Variants of a minibinder against a halobacterial transcription anti-termination factor

The starting design was a 65-residue minibinder with three helices, set against a largely helical patch of a transcription anti-termination factor from Halobacteria. None of these binders was made or assayed, so all structures and binding effects are predictions.

Target sequence: MTATDIADDVRDDNETALSRLGSSKALYAITGGEMESEAILTAAADRAHAASETFAAWVPEADAEAEQDLFDEAAQLTADHYEQVLGKLDDHDPGEVPAIQTQLRDADDAAARLGGLLGHTLVANKLIEQFTGFFVGDADPQTASLFRGYGGDIDELRENVLDLIDDLDADPDAEAQSASSPDSASPRQDAVAAAATEAIQAAYESYTEQLEAMGVNPKPVC

Starting binder: SPIEVREIREFLDQYSNGTPEELFQKYLKWVKPYFFGDDPYGEFSEDEKEWLWQAFIKTLREYRQ

The predicted pose of the binder on its target:
Amino acid sequence: MTATDIADDVRDDNETALSRLGSSKALYAITGGEMESEAILTAAADRAHAASETFAAWVPEADAEAEQDLFDEAAQLTADHYEQVLGKLDDHDPGEVPAIQTQLRDADDAAARLGGLLGHTLVANKLIEQFTGFFVGDADPQTASLFRGYGGDIDELRENVLDLIDDLDADPDAEAQSASSPDSASPRQDAVAAAATEAIQAAYESYTEQLEAMGVNPKPVC
Amino acid sequence: SPIEVREIREFLDQYSNGTPEELFQKYLKWVKPYFFGDDPYGEFSEDEKEWLWQAFIKTLREYRQ
């Protein structure tokens, strides 16, 4: 089983959660109902900042150089996203840590961190699609283009995560961790998928709780 | 946003005949260079079209009152 197959299985297993996180209600949830450009930019800045701190903290904890390099890339990318969104805000102090980042910060081994990062990229792409759409609807092409570029950056980061997982599974010293057949998941692959699911579910639980606190049905109407 | 209302109103000043759906399809073509410039492959996603539709239909209803 390839890392791409793992990511596809994670998407399939979390289809409902990801579909709802990829809806306009997700923006309503993360802004506390303030569907305006400053609130959207503030939410985006908070999320990028919290992610950058999560991934930066993983770098010294990772044992393998390839993992350190990946987490450093993730930290630098999300820090760059944060700084660019700050450029569109007058003032910003980082707000509350998003639930997905609190979940990711509990990761304590390589599989949990790789799976957490995979799950992060899947949630982030869904929210970024809605950020982009908001600014398209707001007739702000510069800000829409900024978030569209972030979507591409996150896609590339996810490809690098998958490449590393495949490289670890191809390591001859990993035979004790290998699946019994090419069509079944290895113990590492199972742990990665579980961690990705936990990240997605943490984001989805927060989405549901925030909407319900505001008296909004978290399920789409149609 | 004043920008989104201004752009849609400018379109409606030039194109006022048709169903909301027909006008929206024309609006998508009219506004596309504003977002994509001269990129022949630039295209709105389905999510982006939904956001544009909501702004468009709200403004059209106000414009016709």

The binder's N-terminus and helix 1 lay by target G137, D138 and A139. Helix 2 placed Y34, F35 and F36 across target V136, A139, P141 and R148, and F44 in the next loop also reached V136. Helix 3 brought E48 and L52 to that same valine and set W51 among target S24, L27, M35, G133 and F134. Each mutant was built on and compared with the reference, meaning the best design so far.

1. E4M gave a far better predicted binder. In helix 1, the glutamate had rested on target G137 and D138, placing two negative charges close together. Methionine packed against G137 and A139 instead, while binder S1 traded its hydrogen bond to D138 for packing. Replacing repulsion with nonpolar contact probably explained the gain, and this mutant became the reference.

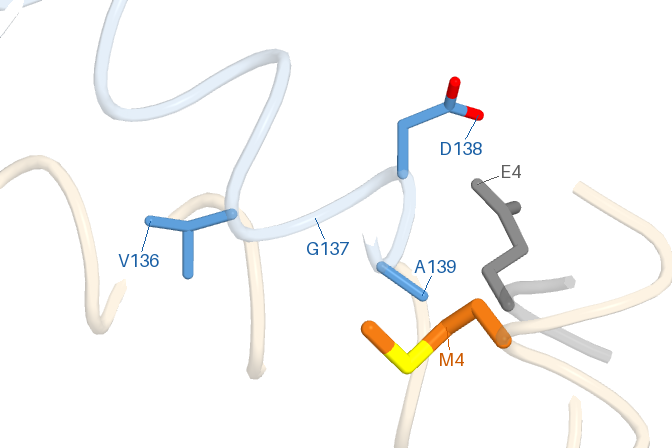
E4M beside target V136 to A139, with the old side chain gray, the new one orange and target residues blue. Only one of the repeated predictions is pictured each time, with dashes for its possible hydrogen bonds; a bond that most other predictions lack is treated as absent in the text.

2. With F35I and W51H, the modelled interaction got far weaker. No reliable pose emerged. Binder F35 had covered target V136, A139 and P141, and W51 had combined broad packing with a hydrogen bond to target Q130. Both replacements were smaller, and either could have been responsible.

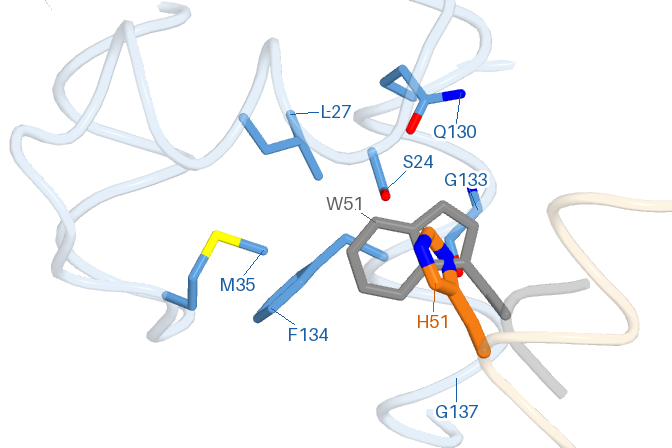
W51H among target S24, L27, M35, Q130, G133 and F134.

3. I3E with F36Y was computed to be unfavorable. The tyrosine stayed against target R148 and added a hydrogen bond to it, but glutamate in helix 1 only grazed target A139, where isoleucine had packed. The lost nonpolar contact may have outweighed the new bond, although the swaps were not separated.

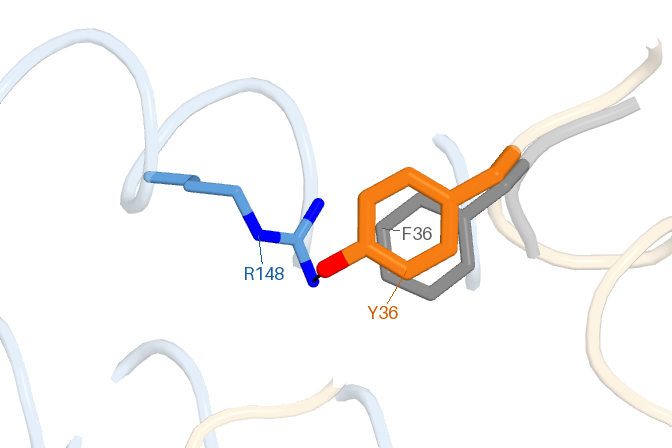
F36Y next to target R148.

4. I3V plus A55R made a poorer predicted binder. Valine still leaned on target A139. In helix 3, arginine packed against target G137 and hydrogen-bonded to its backbone, where alanine had scarcely reached. These contacts did not explain the decline.

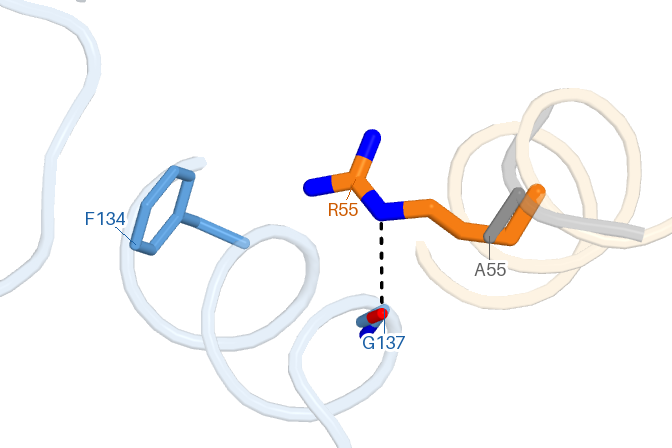
A55R near target F134 and G137.

5. F35V and F44I together were expected to hurt badly. The mutant could not be placed on the target with confidence. Both phenylalanines had rested on target V136, and shorter, branched side chains plausibly could not cover it as the rings had.

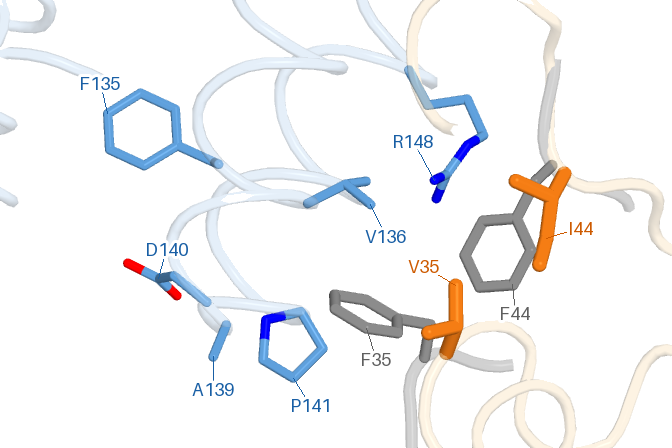
F35V and F44I laid onto the reference pose, near target V136, A139, P141 and R148.

6. Combining F35W with D47Q produced a far poorer predicted binder. Again the pose was uncertain. Glutamine removed a negative charge near target E129, which seemed benign, so suspicion fell on the bulkier ring at binder position 35, though this pair could not settle the matter.

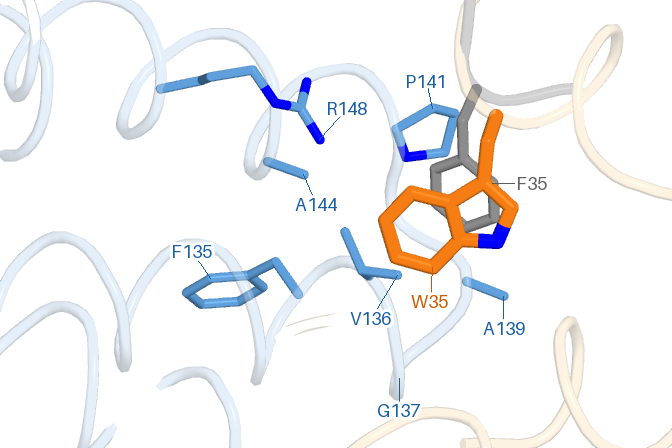
F35W overlaid on the reference pose, with target V136, A139, P141 and A144.

7. G42M with D47I made the modelled interaction much stronger. D47 in helix 3 had hydrogen-bonded to target Q130 but sat near the like charge of E129; isoleucine packed against both. The loop methionine just brushed target R148, where glycine had made no lasting contact. Relief of repulsion at position 47 was a plausible cause, but neither swap was isolated. Both entered the reference.

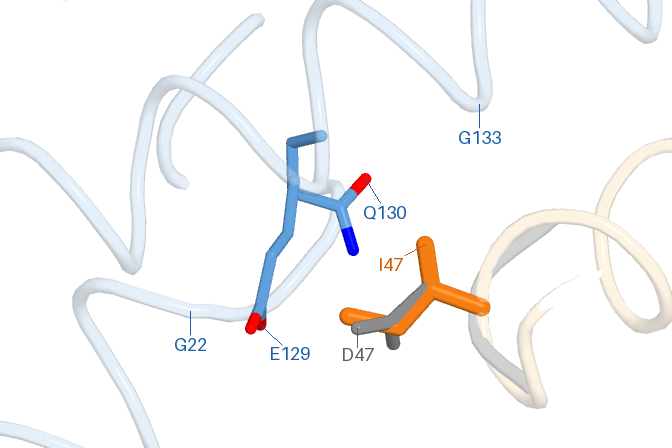
D47I beside target E129, Q130 and G133.

8. M4R and F44Y were computed to be strongly unfavorable. Arginine kept contact with target A139 and hydrogen-bonded to the V136 backbone, but gave up G137. The loop tyrosine lost phenylalanine's hold on V136, and binder Y34 stopped packing against A139. The new bond apparently could not repay the lost packing.

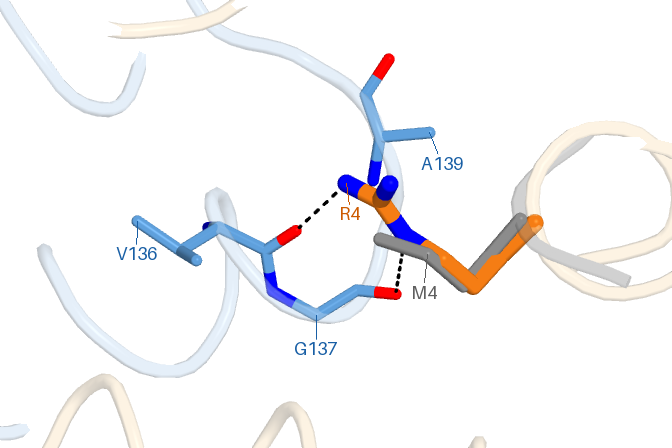
M4R with target V136, G137 and A139.

9. The mutant carrying F36A and L52G was a far poorer predicted binder. The truncations removed packing against target R148 and V136 respectively, and binder I3 and Y34 both let go of target A139. New contacts from binder S1, F35 and E48 did not compensate. Glycine may also have loosened helix 3.

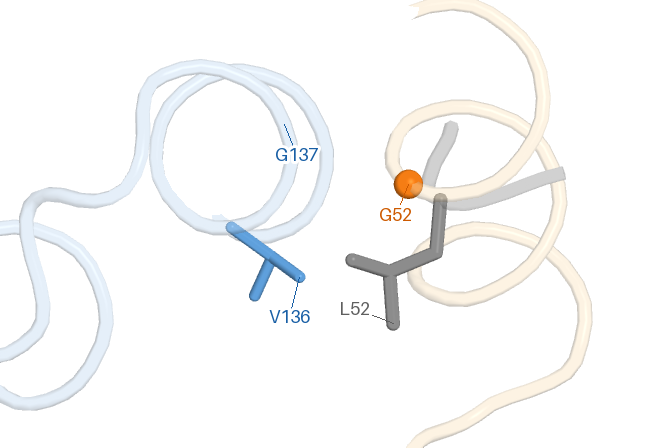
L52G by target V136 and G137.

10. After S1N and F35W, the modelled interaction was much weaker. Locally, both added contacts: asparagine hydrogen-bonded to the backbone of target D138, and tryptophan reached D140 while keeping V136, A139 and P141. However, binder Y34 lost its hydrogen bond and packing with A139, and F44 came off V136. The larger ring may have displaced its neighbors, consistent with mutant 6.

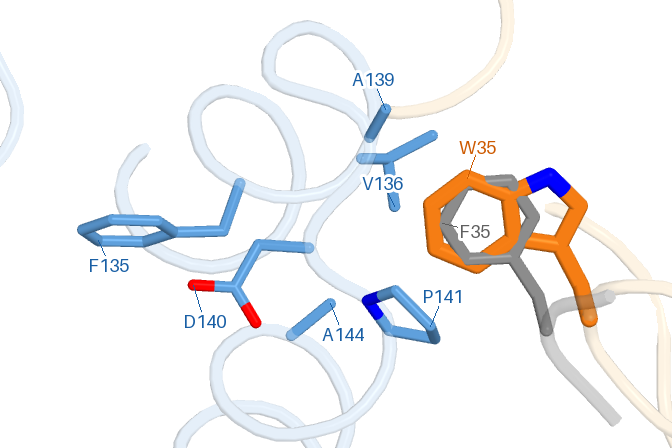
F35W against target V136, A139, D140 and P141.

11. W51Q alone was expected to hurt. From helix 3, tryptophan had contacted target L27, M35, G133 and F134 and hydrogen-bonded to Q130. Glutamine retained only G133, suggesting that a slim polar side chain could not fill this largely nonpolar site as the indole did.

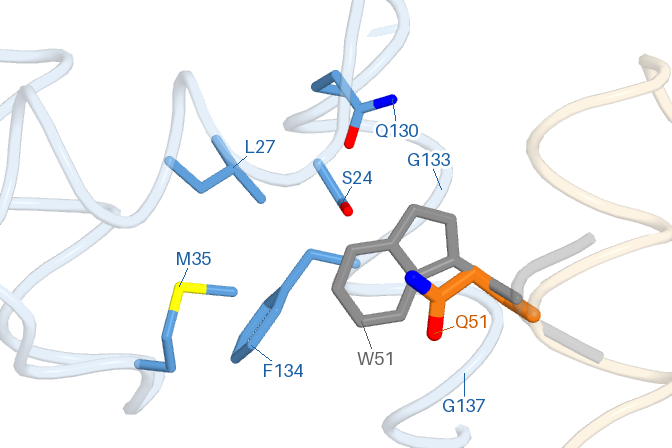
W51Q among target L27, M35, Q130, G133 and F134.

12. E7D with I47V left predicted binding essentially unchanged. Valine packed against target E129 and Q130 as isoleucine had. In helix 1, E7 had lacked a steady partner, and aspartate only skimmed target A139. Neither conservative swap was kept.

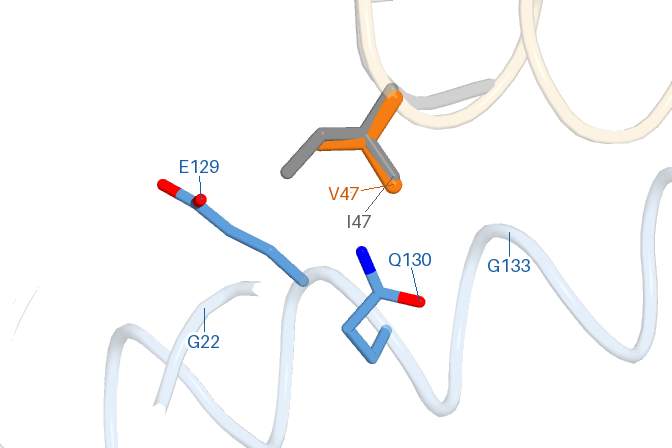
I47V near target E129, Q130 and G133.

13. E7L with I47V yielded a better predicted binder. Valine again lay against target E129 and Q130, so the difference from mutant 12 pointed to the leucine. Its marginal contact with target A139 hardly explained the gain, though shedding negative charge near an acidic target or stabilizing helix 1 might have helped. Both swaps were carried forward.

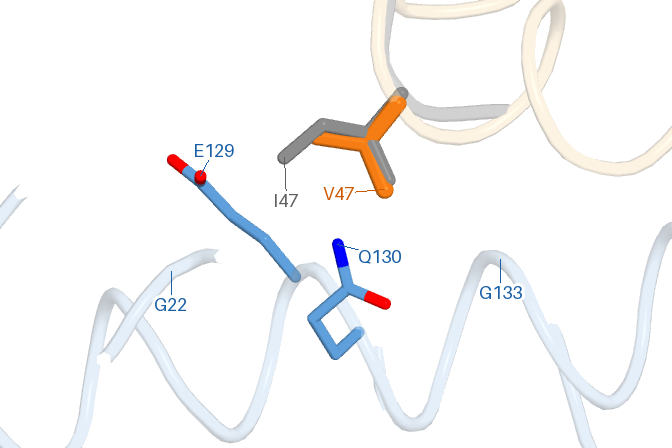
I47V alongside target G22, E129, Q130 and G133.

14. E48S was computed to be about neutral. Serine in helix 3 kept contact with target V136 but lost the packing against T132 and the salt bridge to R148, while binder M42 settled against that arginine. The salt bridge therefore seemed dispensable, perhaps because the methionine compensated. The reference retained E48.

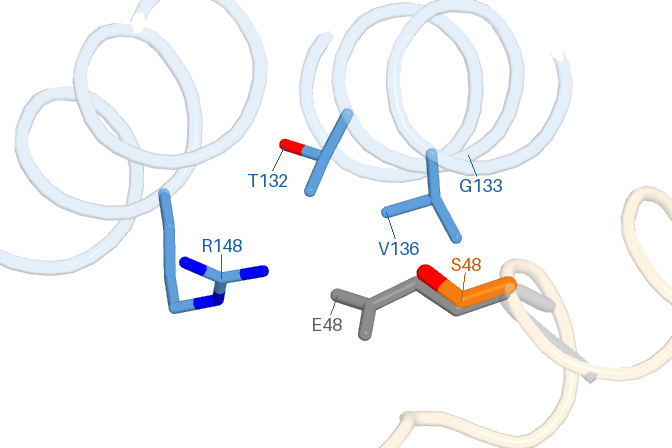
E48S with target T132, V136 and R148.

15. F35M plus E48K gave a far poorer predicted binder. No dependable pose was found. Methionine removed the ring that had covered target V136, A139 and P141, and lysine would have brought positive charge toward target R148. Either could have contributed.

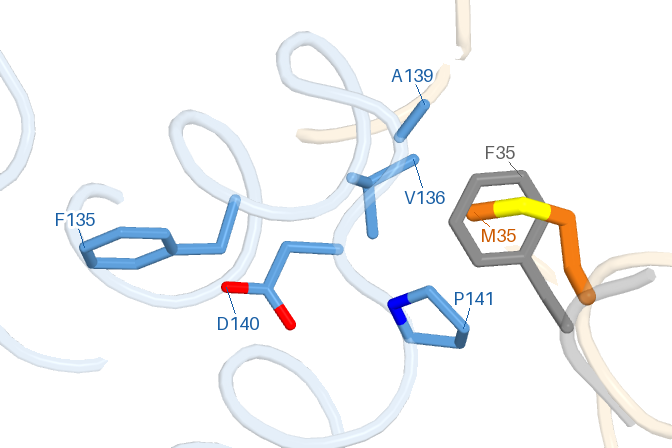
F35M placed on the reference pose, beside target V136, A139 and P141.

16. E48L by itself was computed to be highly unfavorable. It too left the pose unresolved. Since serine had been tolerated, losing the salt bridge to target R148 was not a sufficient explanation. More likely, a branched nonpolar side chain fitted poorly in the partly polar space between target T132, V136 and R148.

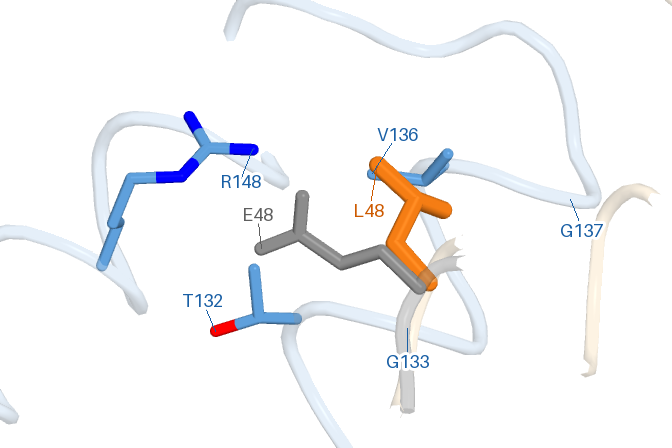
E48L superimposed on the reference pose, near target T132, V136 and R148.

17. With F44V and W51S, the modelled interaction weakened greatly. The loop valine no longer held target V136, and serine replaced tryptophan's extensive contacts with a hydrogen bond to the backbone of target G133. Binder M42 gained packing against target R148, apparently too little to offset the missing rings.

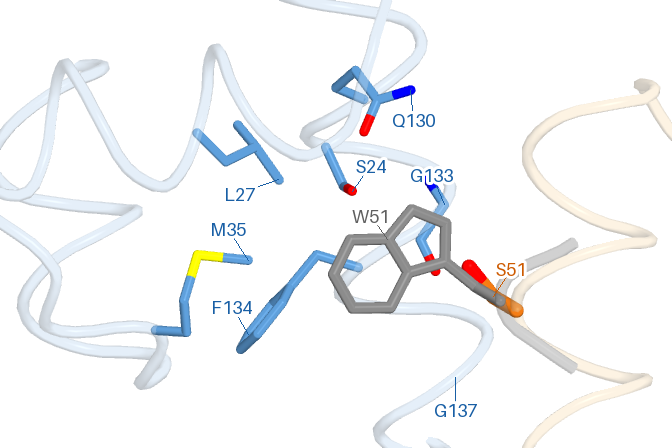
W51S among target S24, L27, M35, Q130, G133 and F134.

The best design overall was mutant 13, a far better predicted binder than the start, from which it differed by E4M, E7L, G42M and D47V.

Final binder: SPIMVRLIREFLDQYSNGTPEELFQKYLKWVKPYFFGDDPYMEFSEVEKEWLWQAFIKTLREYRQ

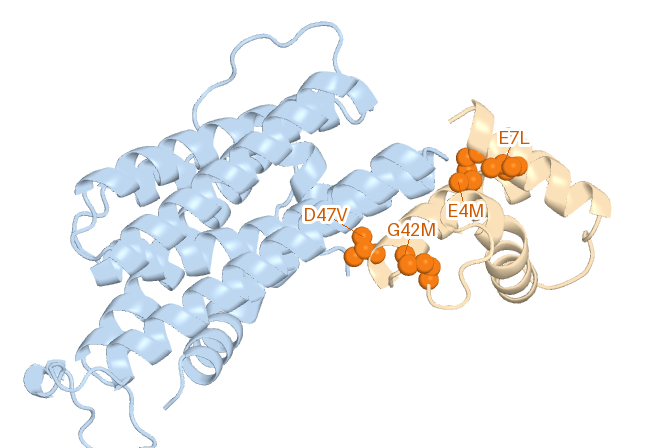
The final complex, with the target pale blue, the binder pale orange and side chains that differ from the start as orange spheres.

The predictions favored a binder that covered target V136 to P141 with nonpolar side chains: I3, M4, Y34, F35, F44 and L52, with Y34 also hydrogen-bonding to the A139 backbone. They preferred tryptophan at binder position 51, against target L27, M35, G133 and F134, and the best design kept F36 against target R148. Every mutant that replaced binder F35 or F44 fared far worse, although each carried a second swap.

Near the acidic target residues D138 and E129, the predictions favored methionine at binder position 4 and isoleucine or valine at 47, with leucine at the peripheral position 7. Position 48 accepted glutamate or serine, but not leucine. The models argued against facing the target's acids with more acids, shrinking the aromatic side chains, enlarging F35, or trading nonpolar packing for an extra hydrogen bond.